Biochemist: This site on a bacterial phosphatase mixes acidic side chains with aromatic and aliphatic ones, so a binder has to cover greasy surface without stranding charges. Our binder is a nanobody, and both chains are numbered sequentially, with no antibody scheme.

Target: MIIKRKNVLDADPIPVDKALQLIDLLDEHQIHGLMYVDDAMLYERPTGHVVRTSRWAQTLPPEQRPTFTQVSSLAQAARGVNAVWEVCAYR

Starting nanobody: EVQLQASGGGLVQAGGSLRLSCAASRSISGFWFMGWYRQAPGKQRELVASIRRSGRTKYPDSVKGRFAISRDNAENTVYLQMNSLKPEDTAVYYCNTVSFSFGSFWGQGTQVTVSS

Backbone model:
């Protein structure tokens, strides 16, 4: 059964095709980023912003911590998920 | 900076219901974690309800089936519906949100007192 209903609680996920465009842009500029999918933070390389974000997350109570998962390709991971909530990067 | 305003506490008879609200000064659609905690005198603060960005909720056994967390992104508000209240639910209730852009923030407490 397919339900076409706007979910107010999760109203702004990024469409996968837009997430892929953002990932391609990051790859073009050789920038490593984070991608929020479902309840996990995906990354390709543990550098810069990824390391700072992971260290900050360890200061949170255990019940609040996100899962960080290294993947070989953010683009491939994006094709396999239900929703992409954010794609971000820092220098 | 995110400011959280918790409200809806008060005095209620056992078996009654209350609905707590936590209004955020910014959009909550980006918040990773939203939760309600409580602290009774002489006890440690404990989680009583949480909701993840995905919509997944969690409750400890002490309140499961009686408490329900929800959020309204259009109103930037998180709710805690508390039913079948018991005197042991008496505590100060705090809301908490976590986002990567703004960090972790706590509201001021709201007192809930359940009389027998």
């Amino acid at each position: 059964m397919i339900i076409k209903r706007k979910n107010v609680l999760d109203a702004d996920p990024i469409p996968v095709d837009k997430a892929l465009q953002l990932i391609d842009l990051l790859d073009e500029h050789q920038i490593h980023g984070l991608m929020y999918v479902d309840d996990a933070m995906l990354y390709e390389r543990p550098t810069g912003h990824v390391v700072r974000t992971s260290r900050w997350a360890q200061t949170l109570p255990p019940e609040q911590r996100p899962t960080f998962t290294q993947v070989s390709s953010l683009a491939q991971a994006a094709r396999g998920v239900n929703a992409v909530w954010e794609v971000c990067a820092y220098r | 900076e995110v400011q959280l305003q918790a409200s809806g506490g008060g005095l209620v008879q056992a078996g009654g219901s209350l609905r707590l609200s936590c209004a955020a000064s910014r959009s909550i659609s980006g918040f990773w974690f939203m939760g309600w905690y409580r602290q009774a005198p002489g006890k440690q603060r404990e989680l009583v309800a949480s909701i993840r960005r995905s919509g997944r909720t969690k409750y400890p056994d002490s309140v499961k089936g009686r408490f329900a967390i929800s959020r309204d992104n259009a109103e930037n508000t998180v709710y805690l519906q508390m039913n079948s209240l018991k005197p042991e639910d008496t505590a100060v209730y705090y809301c908490n949100t976590v986002s990567f852009s703004f960090g972790s923030f706590w509201g001021q407490g709201t007192q809930v007192t359940v009389s027998s």

Structural biologist: All structures and outcomes here are computational predictions, and no effect on binding has been measured experimentally. Initially, the nanobody's CDR1 and framework meet target E63 and Q64, CDR2 faces target D38, D39 and W85, and CDR3 lies against target W56 and L60. Each mutant is built on and compared with the incumbent, the best design so far.

Biochemist: What happens with S29A in CDR1, plus R52Y and S54V in CDR2?

Structural biologist: Affinity is expected to stay about level, so the starting design remains. Y52 keeps the arginine's hydrogen bond to the target's E63 backbone but loses D39 and R65. V54 still touches target D38, and A29 finds A11. The pose shifts and CDR3 loses some packing, so gains and losses may cancel.

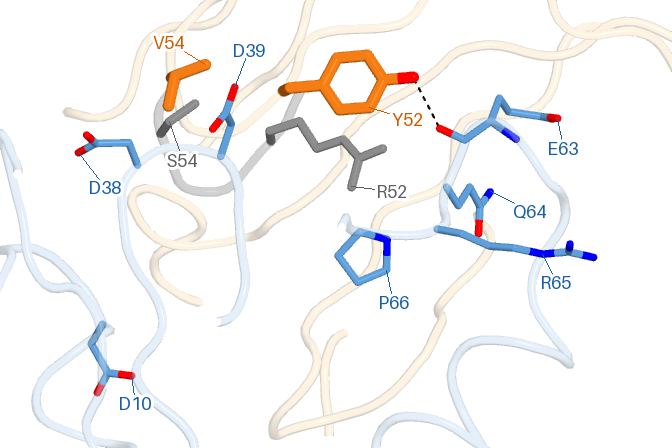
R52Y and S54V near target D38, D39 and E63, with old side chains gray, new ones orange and target residues blue. Throughout, dashed lines are the polar contacts of just the one model drawn; the description keeps to bonds found in a majority of the models.

Biochemist: And W32F in CDR1 with S104A in CDR3?

Structural biologist: That pair is expected to enhance affinity and becomes the incumbent. F32 gives up tryptophan's hydrogen bond to the target's Q64 backbone, but keeps D39 and P66 and adds W56. The smaller ring may fit better there. Position 104 only grazes the target either way, though its share cannot be separated.

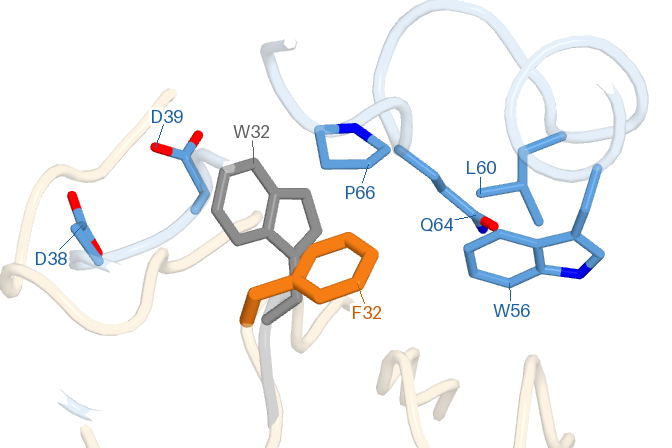
W32F near target D39, W56 and P66, with the old binder overlaid on the new pose.

Biochemist: How about F33E with S54G?

Structural biologist: They are expected to reduce affinity sharply, and the model finds no reliable pose. CDR1's F33 rested against target E63 and Q64, while S54 hydrogen-bonded to target D38. Glutamate could repel E63, and glycine has no hydroxyl to offer, but both explanations are inferences.

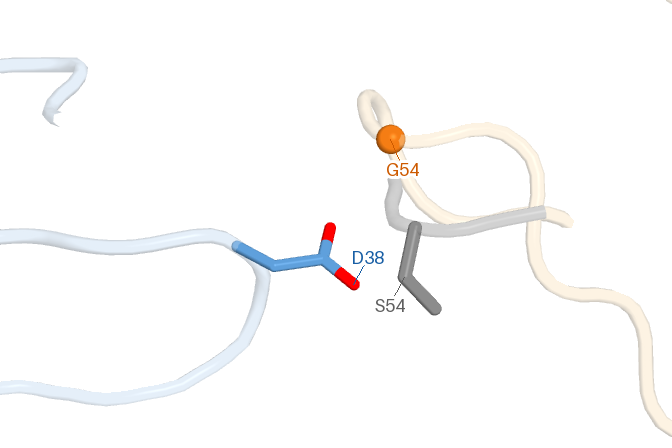
S54G beside target D38.

Biochemist: What do R53Y and S99A do?

Structural biologist: Expect reduced affinity. In CDR2, Y53 touches target D38 and W85 but lacks the arginine's hydrogen bond to the D38 backbone, and the binder's S54 loses a bond to D38 too. Position 99, in CDR3, only brushes target W56, so I suspect the lost polar contacts.

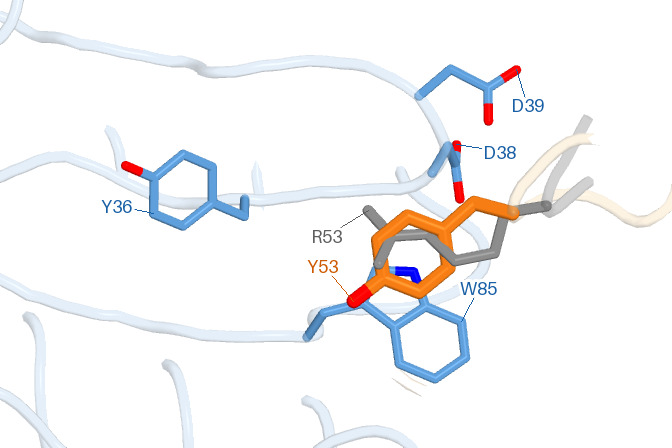
R53Y near target D38, D39 and W85.

Biochemist: Suppose we combine F32S, R52M and S99N.

Structural biologist: The combination is expected to reduce affinity. S32 touches target Y36 in place of D39, W56 and P66. M52 still lies against target D39, but cannot make arginine's salt bridge to it or its hydrogen bond to the E63 backbone. The pose shifts, and either loss could contribute.

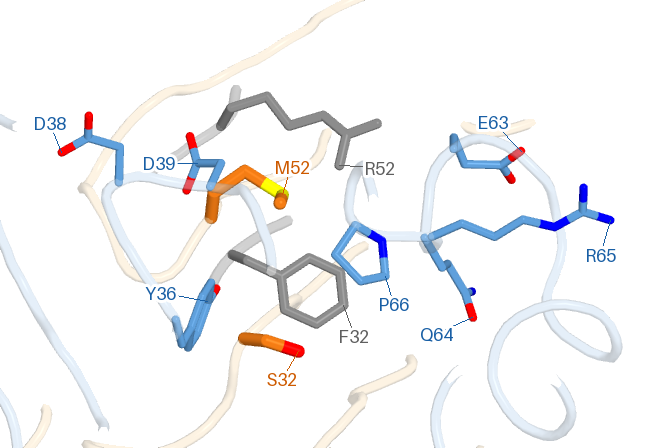
F32S and R52M near target Y36, D39, E63 and P66.

Biochemist: What about F33V and F100N?

Structural biologist: A large reduction in affinity is expected, with no trustworthy pose. CDR3's F100 sat among target Y36, T53, W56, P66 and F68, a largely hydrophobic patch that a small amide probably fills poorly. Valine removes the ring at 33 as well, so the blame cannot be divided.

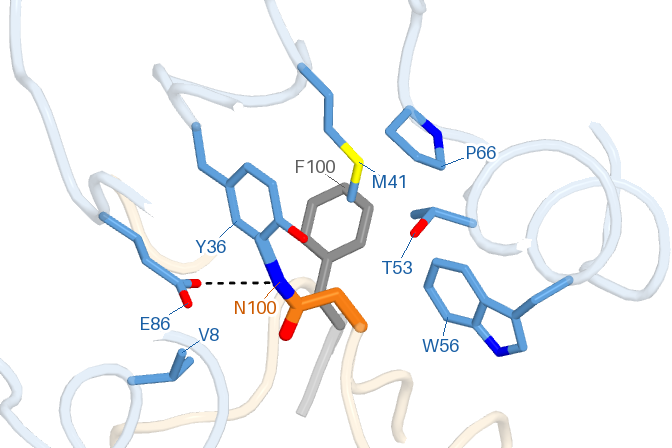
F100N near target Y36, T53, W56 and P66.

Biochemist: And F32Y with F33Y?

Structural biologist: Expected affinity hardly changes, and the incumbent stays. Y33 covers target E63 and Q64 as phenylalanine did. Y32 exchanges contact with target W56 for a hydrogen bond to the Q64 backbone. Both positions seem to accommodate a hydroxyl on the ring.

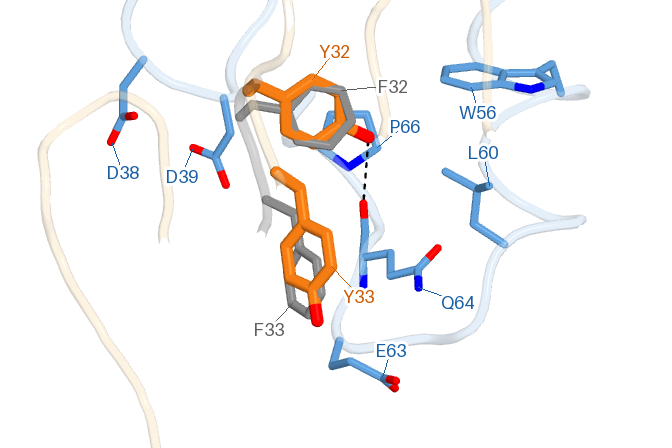
F32Y and F33Y near target W56, E63, Q64 and P66.

Biochemist: How do S29T, S99N and F100V fare?

Structural biologist: Together they are expected to reduce affinity. T29 sits closer against target A11 and W85, and N99 remains peripheral. V100 keeps target Y36 and W56 and adds M41, but misses T53, P66 and F68. The pose moves, breaking the salt bridge from binder R52 to target D39. Valine may be too short for this patch.

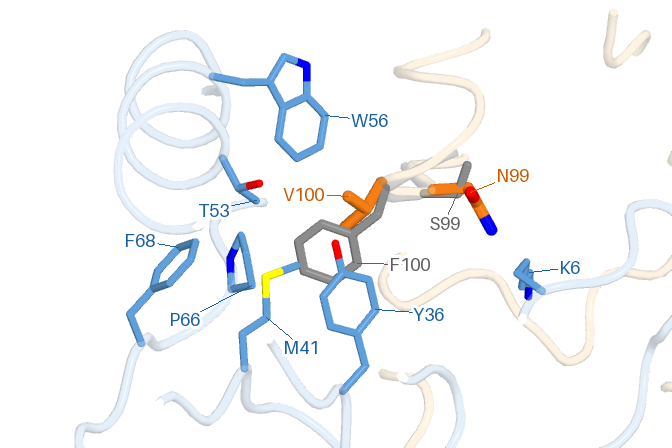
F100V and S99N near target Y36, M41, W56 and F68.

Biochemist: Take F32V, R56M and N96E.

Structural biologist: This mutant, too, is expected to reduce affinity. V32 retains target D39 but loses W56 and P66. In CDR2, M56 gives up a salt bridge to target D39. At the base of CDR3, E96 preserves the hydrogen bond to target Q64, while adding negative charge against an acidic site. Any of these could matter.

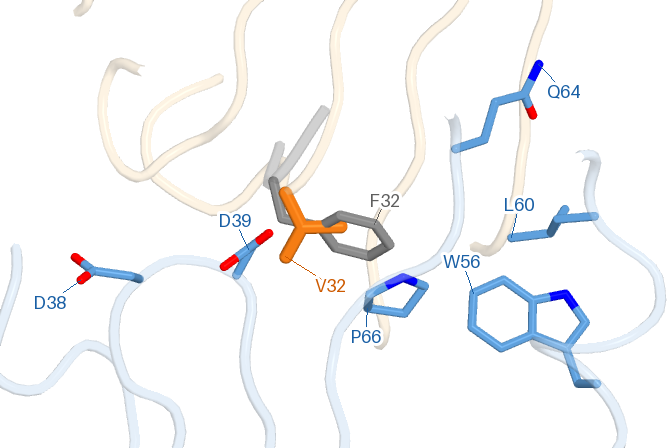
F32V near target D39, W56 and P66.

Biochemist: What of G30L in CDR1 and S101R in CDR3?

Structural biologist: These are expected to enhance affinity, and both pass into the new incumbent. The contacts do not explain why. Position 30 has no lasting target partner before or after, and R101 loses even serine's glancing contact with target K4.

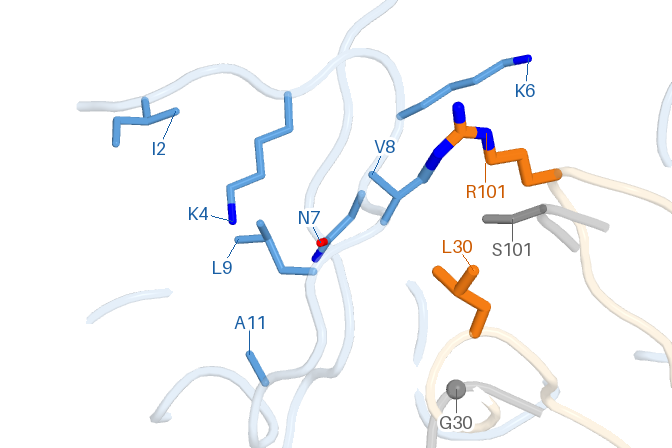
S101R and G30L, with target K4, K6, L9 and A11.

Biochemist: How does the model treat R53M, N96K and S99D?

Structural biologist: Affinity is expected to fall steeply. M53 keeps target W85 and picks up D39, but forfeits arginine's salt bridge to E86 and its bond to the D38 backbone. K96 still bonds to target Q64, and D99 skims W56. The pose shifts, and binder F33 and Y37 both lose target E63, so the damage appears to spread across the site.

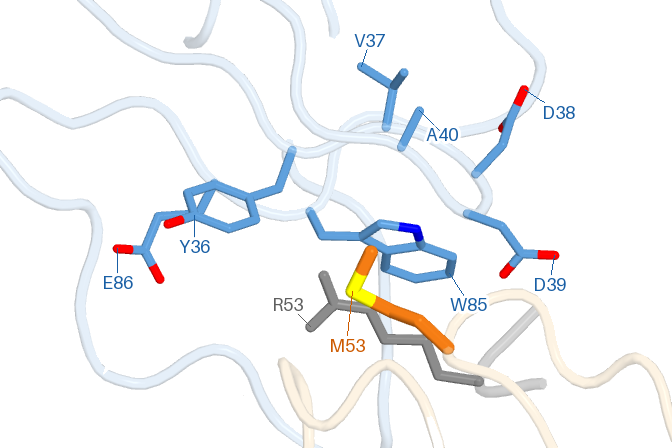
R53M near target D38, D39, W85 and E86.

Biochemist: And F33L with R53K?

Structural biologist: Reduced affinity is the expectation. L33 touches target Q64 but no longer E63, and framework residues Y37 and L47 also lose packing against E63. K53 keeps target W85 while losing D38 and E86. Positive charge alone seemingly cannot reproduce the contacts of arginine's broad guanidinium group.

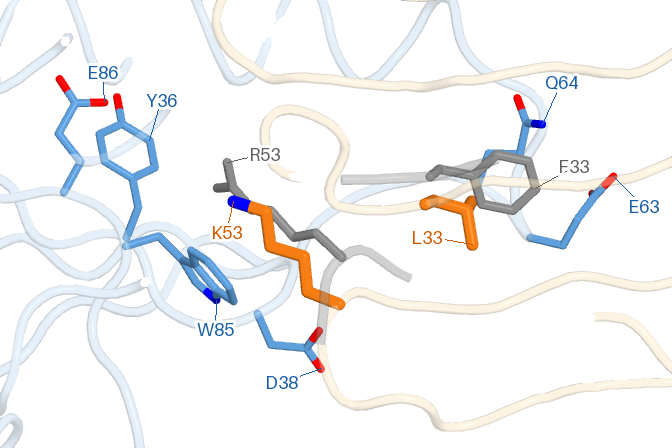
R53K and F33L near target D38, E63, Q64, W85 and E86.

Biochemist: What follows from S29I, L30I and F32W, all in CDR1?

Structural biologist: The trio is expected to reduce affinity. I29 settles against target A11, and I30 has no steady partner. W32 adds target Y36, L60 and a bond to the Q64 backbone, but leaves D39. Meanwhile, CDR2 loses its R52 salt bridge and hydrogen bonds to target D38. The bulkier ring may gain contacts at that loop's expense.

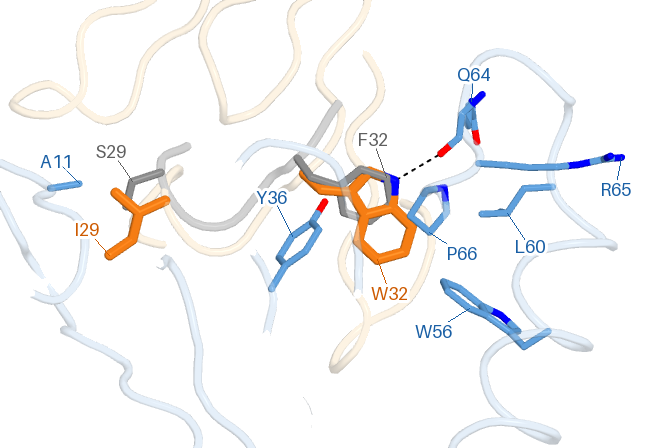
F32W and S29I near target A11, Y36, W56 and Q64.

Biochemist: Consider R56T, T57L and R101K.

Structural biologist: They are expected to enhance affinity, so the incumbent takes all three. T56 surrenders salt bridges to target D38 and D39, L57 makes no steady contact, and K101 just grazes target L9. Elsewhere, binder R52 and R53 gain hydrogen bonds to target R65 and D39, and S29 meets W85, though other contacts lapse. The cause is unclear, but arginine at 56 looks dispensable.

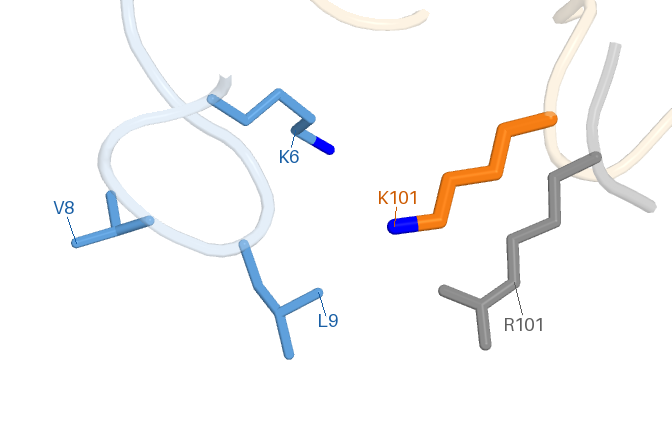
R101K near target K6, V8 and L9.

Biochemist: What about V98I and F100I in CDR3?

Structural biologist: That pairing is expected to reduce affinity greatly. I98 touches target W56, L60 and Q64, just as valine did. I100 keeps target Y36 and W56 and gains M41, but loses A40, T53, P66 and F68. As with valine at 100, a branched chain seems unable to replace the flat ring.

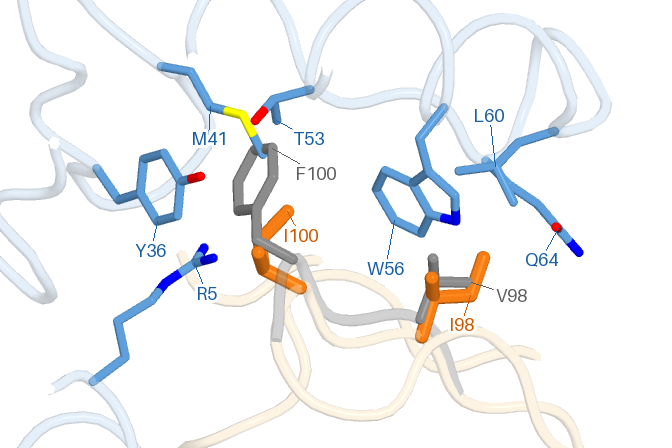
F100I and V98I near target Y36, M41, W56 and L60.

Biochemist: And R53E, S54P and S99G?

Structural biologist: They are expected to lower affinity. E53 loses target W85 and puts a carboxylate beside D38, where repulsion is likely. P54 has neither a hydroxyl nor a backbone NH, and serine's bonds to target D39 disappear. G99 stays at the fringe of target W56.

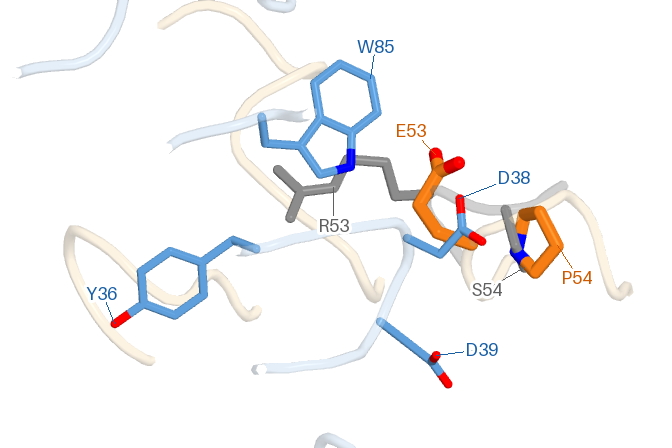
R53E and S54P near target D38, D39 and W85.

Biochemist: What comes of F100Y with G103I?

Structural biologist: No appreciable change in affinity is expected, so neither is kept. The pose shifts, and Y100 keeps only Y36 of its old target partners, now touching W85 and hydrogen-bonding to K6 and E86. I103 merely brushes target W56. The new polar contacts may offset the lost packing.

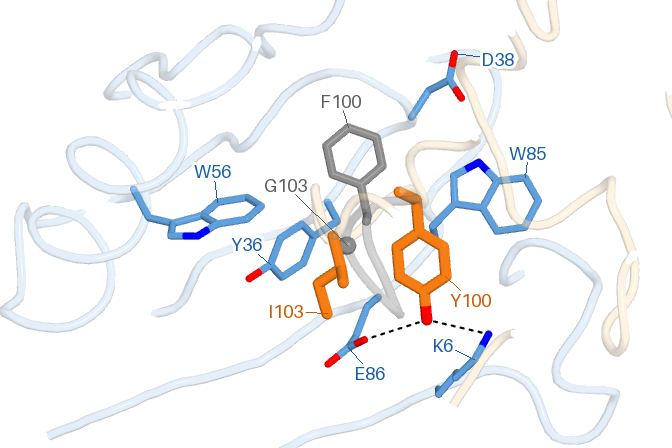
F100Y and G103I near target K6, Y36, W56 and E86, with the old binder overlaid on the new pose.

Biochemist: How about F32L, F33L and N96M?

Structural biologist: A marked reduction in affinity is expected. L32 holds target P66 but loses W56, and L33 holds Q64 but loses E63. M96 replaces a hydrogen bond to target Q64 with simple packing. Hydrophobicity alone apparently does not satisfy this region.

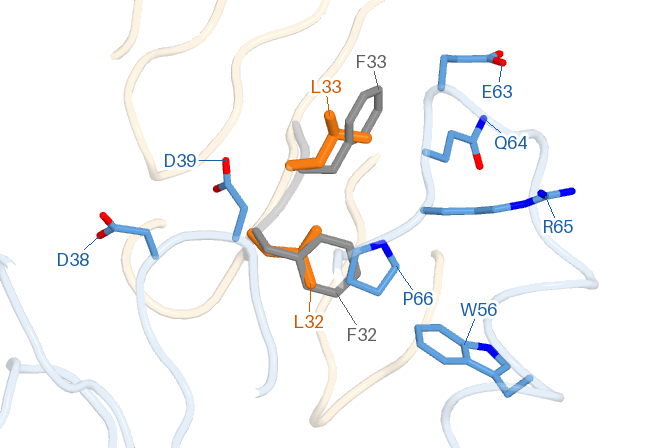
F32L and F33L near target W56, E63, Q64 and P66.

Biochemist: Which design comes out best?

Structural biologist: The one carrying G30L, W32F, R56T, T57L, S101K and S104A. It is expected to enhance affinity greatly over the start, and its interface is modeled with confidence.

Final nanobody: EVQLQASGGGLVQAGGSLRLSCAASRSISLFFFMGWYRQAPGKQRELVASIRRSGTLKYPDSVKGRFAISRDNAENTVYLQMNSLKPEDTAVYYCNTVSFKFGAFWGQGTQVTVSS

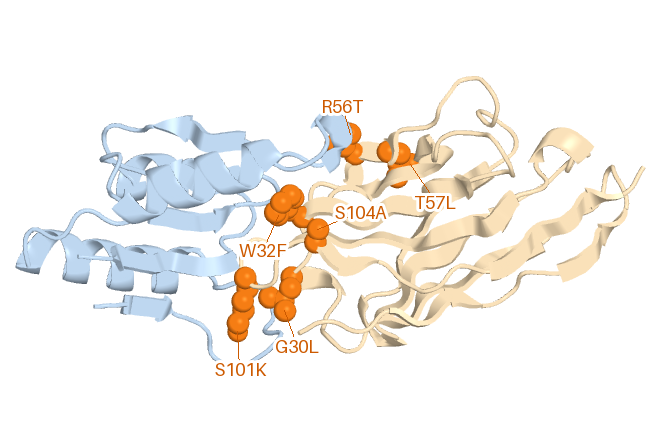
The final complex, with the target pale blue, the binder pale orange and side chains that differ from the start as orange spheres.

Biochemist: So what does this target want from a binder?

Structural biologist: The predictions favor three aromatic rings: F32 against target W56 and P66, F33 against E63 and Q64, and F100 in the patch around Y36, W56 and F68. Tyrosine is tolerated at each, although the mutant with Y100 sits differently. Binder V98 adds packing on target W56 and L60.

Around that core, they favor hydrogen-bonding side chains: binder Y37 and N96 toward target Q64, and R52, R53 and S54 along the acidic loops. Every mutant replacing R53 or N96 fares worse, while 52 and 54 show some latitude. Avoid aliphatic or small polar replacements for the rings, and negative charge beside target D38 or E63. Because the mutations come in groups, these preferences are inferred from recurring patterns.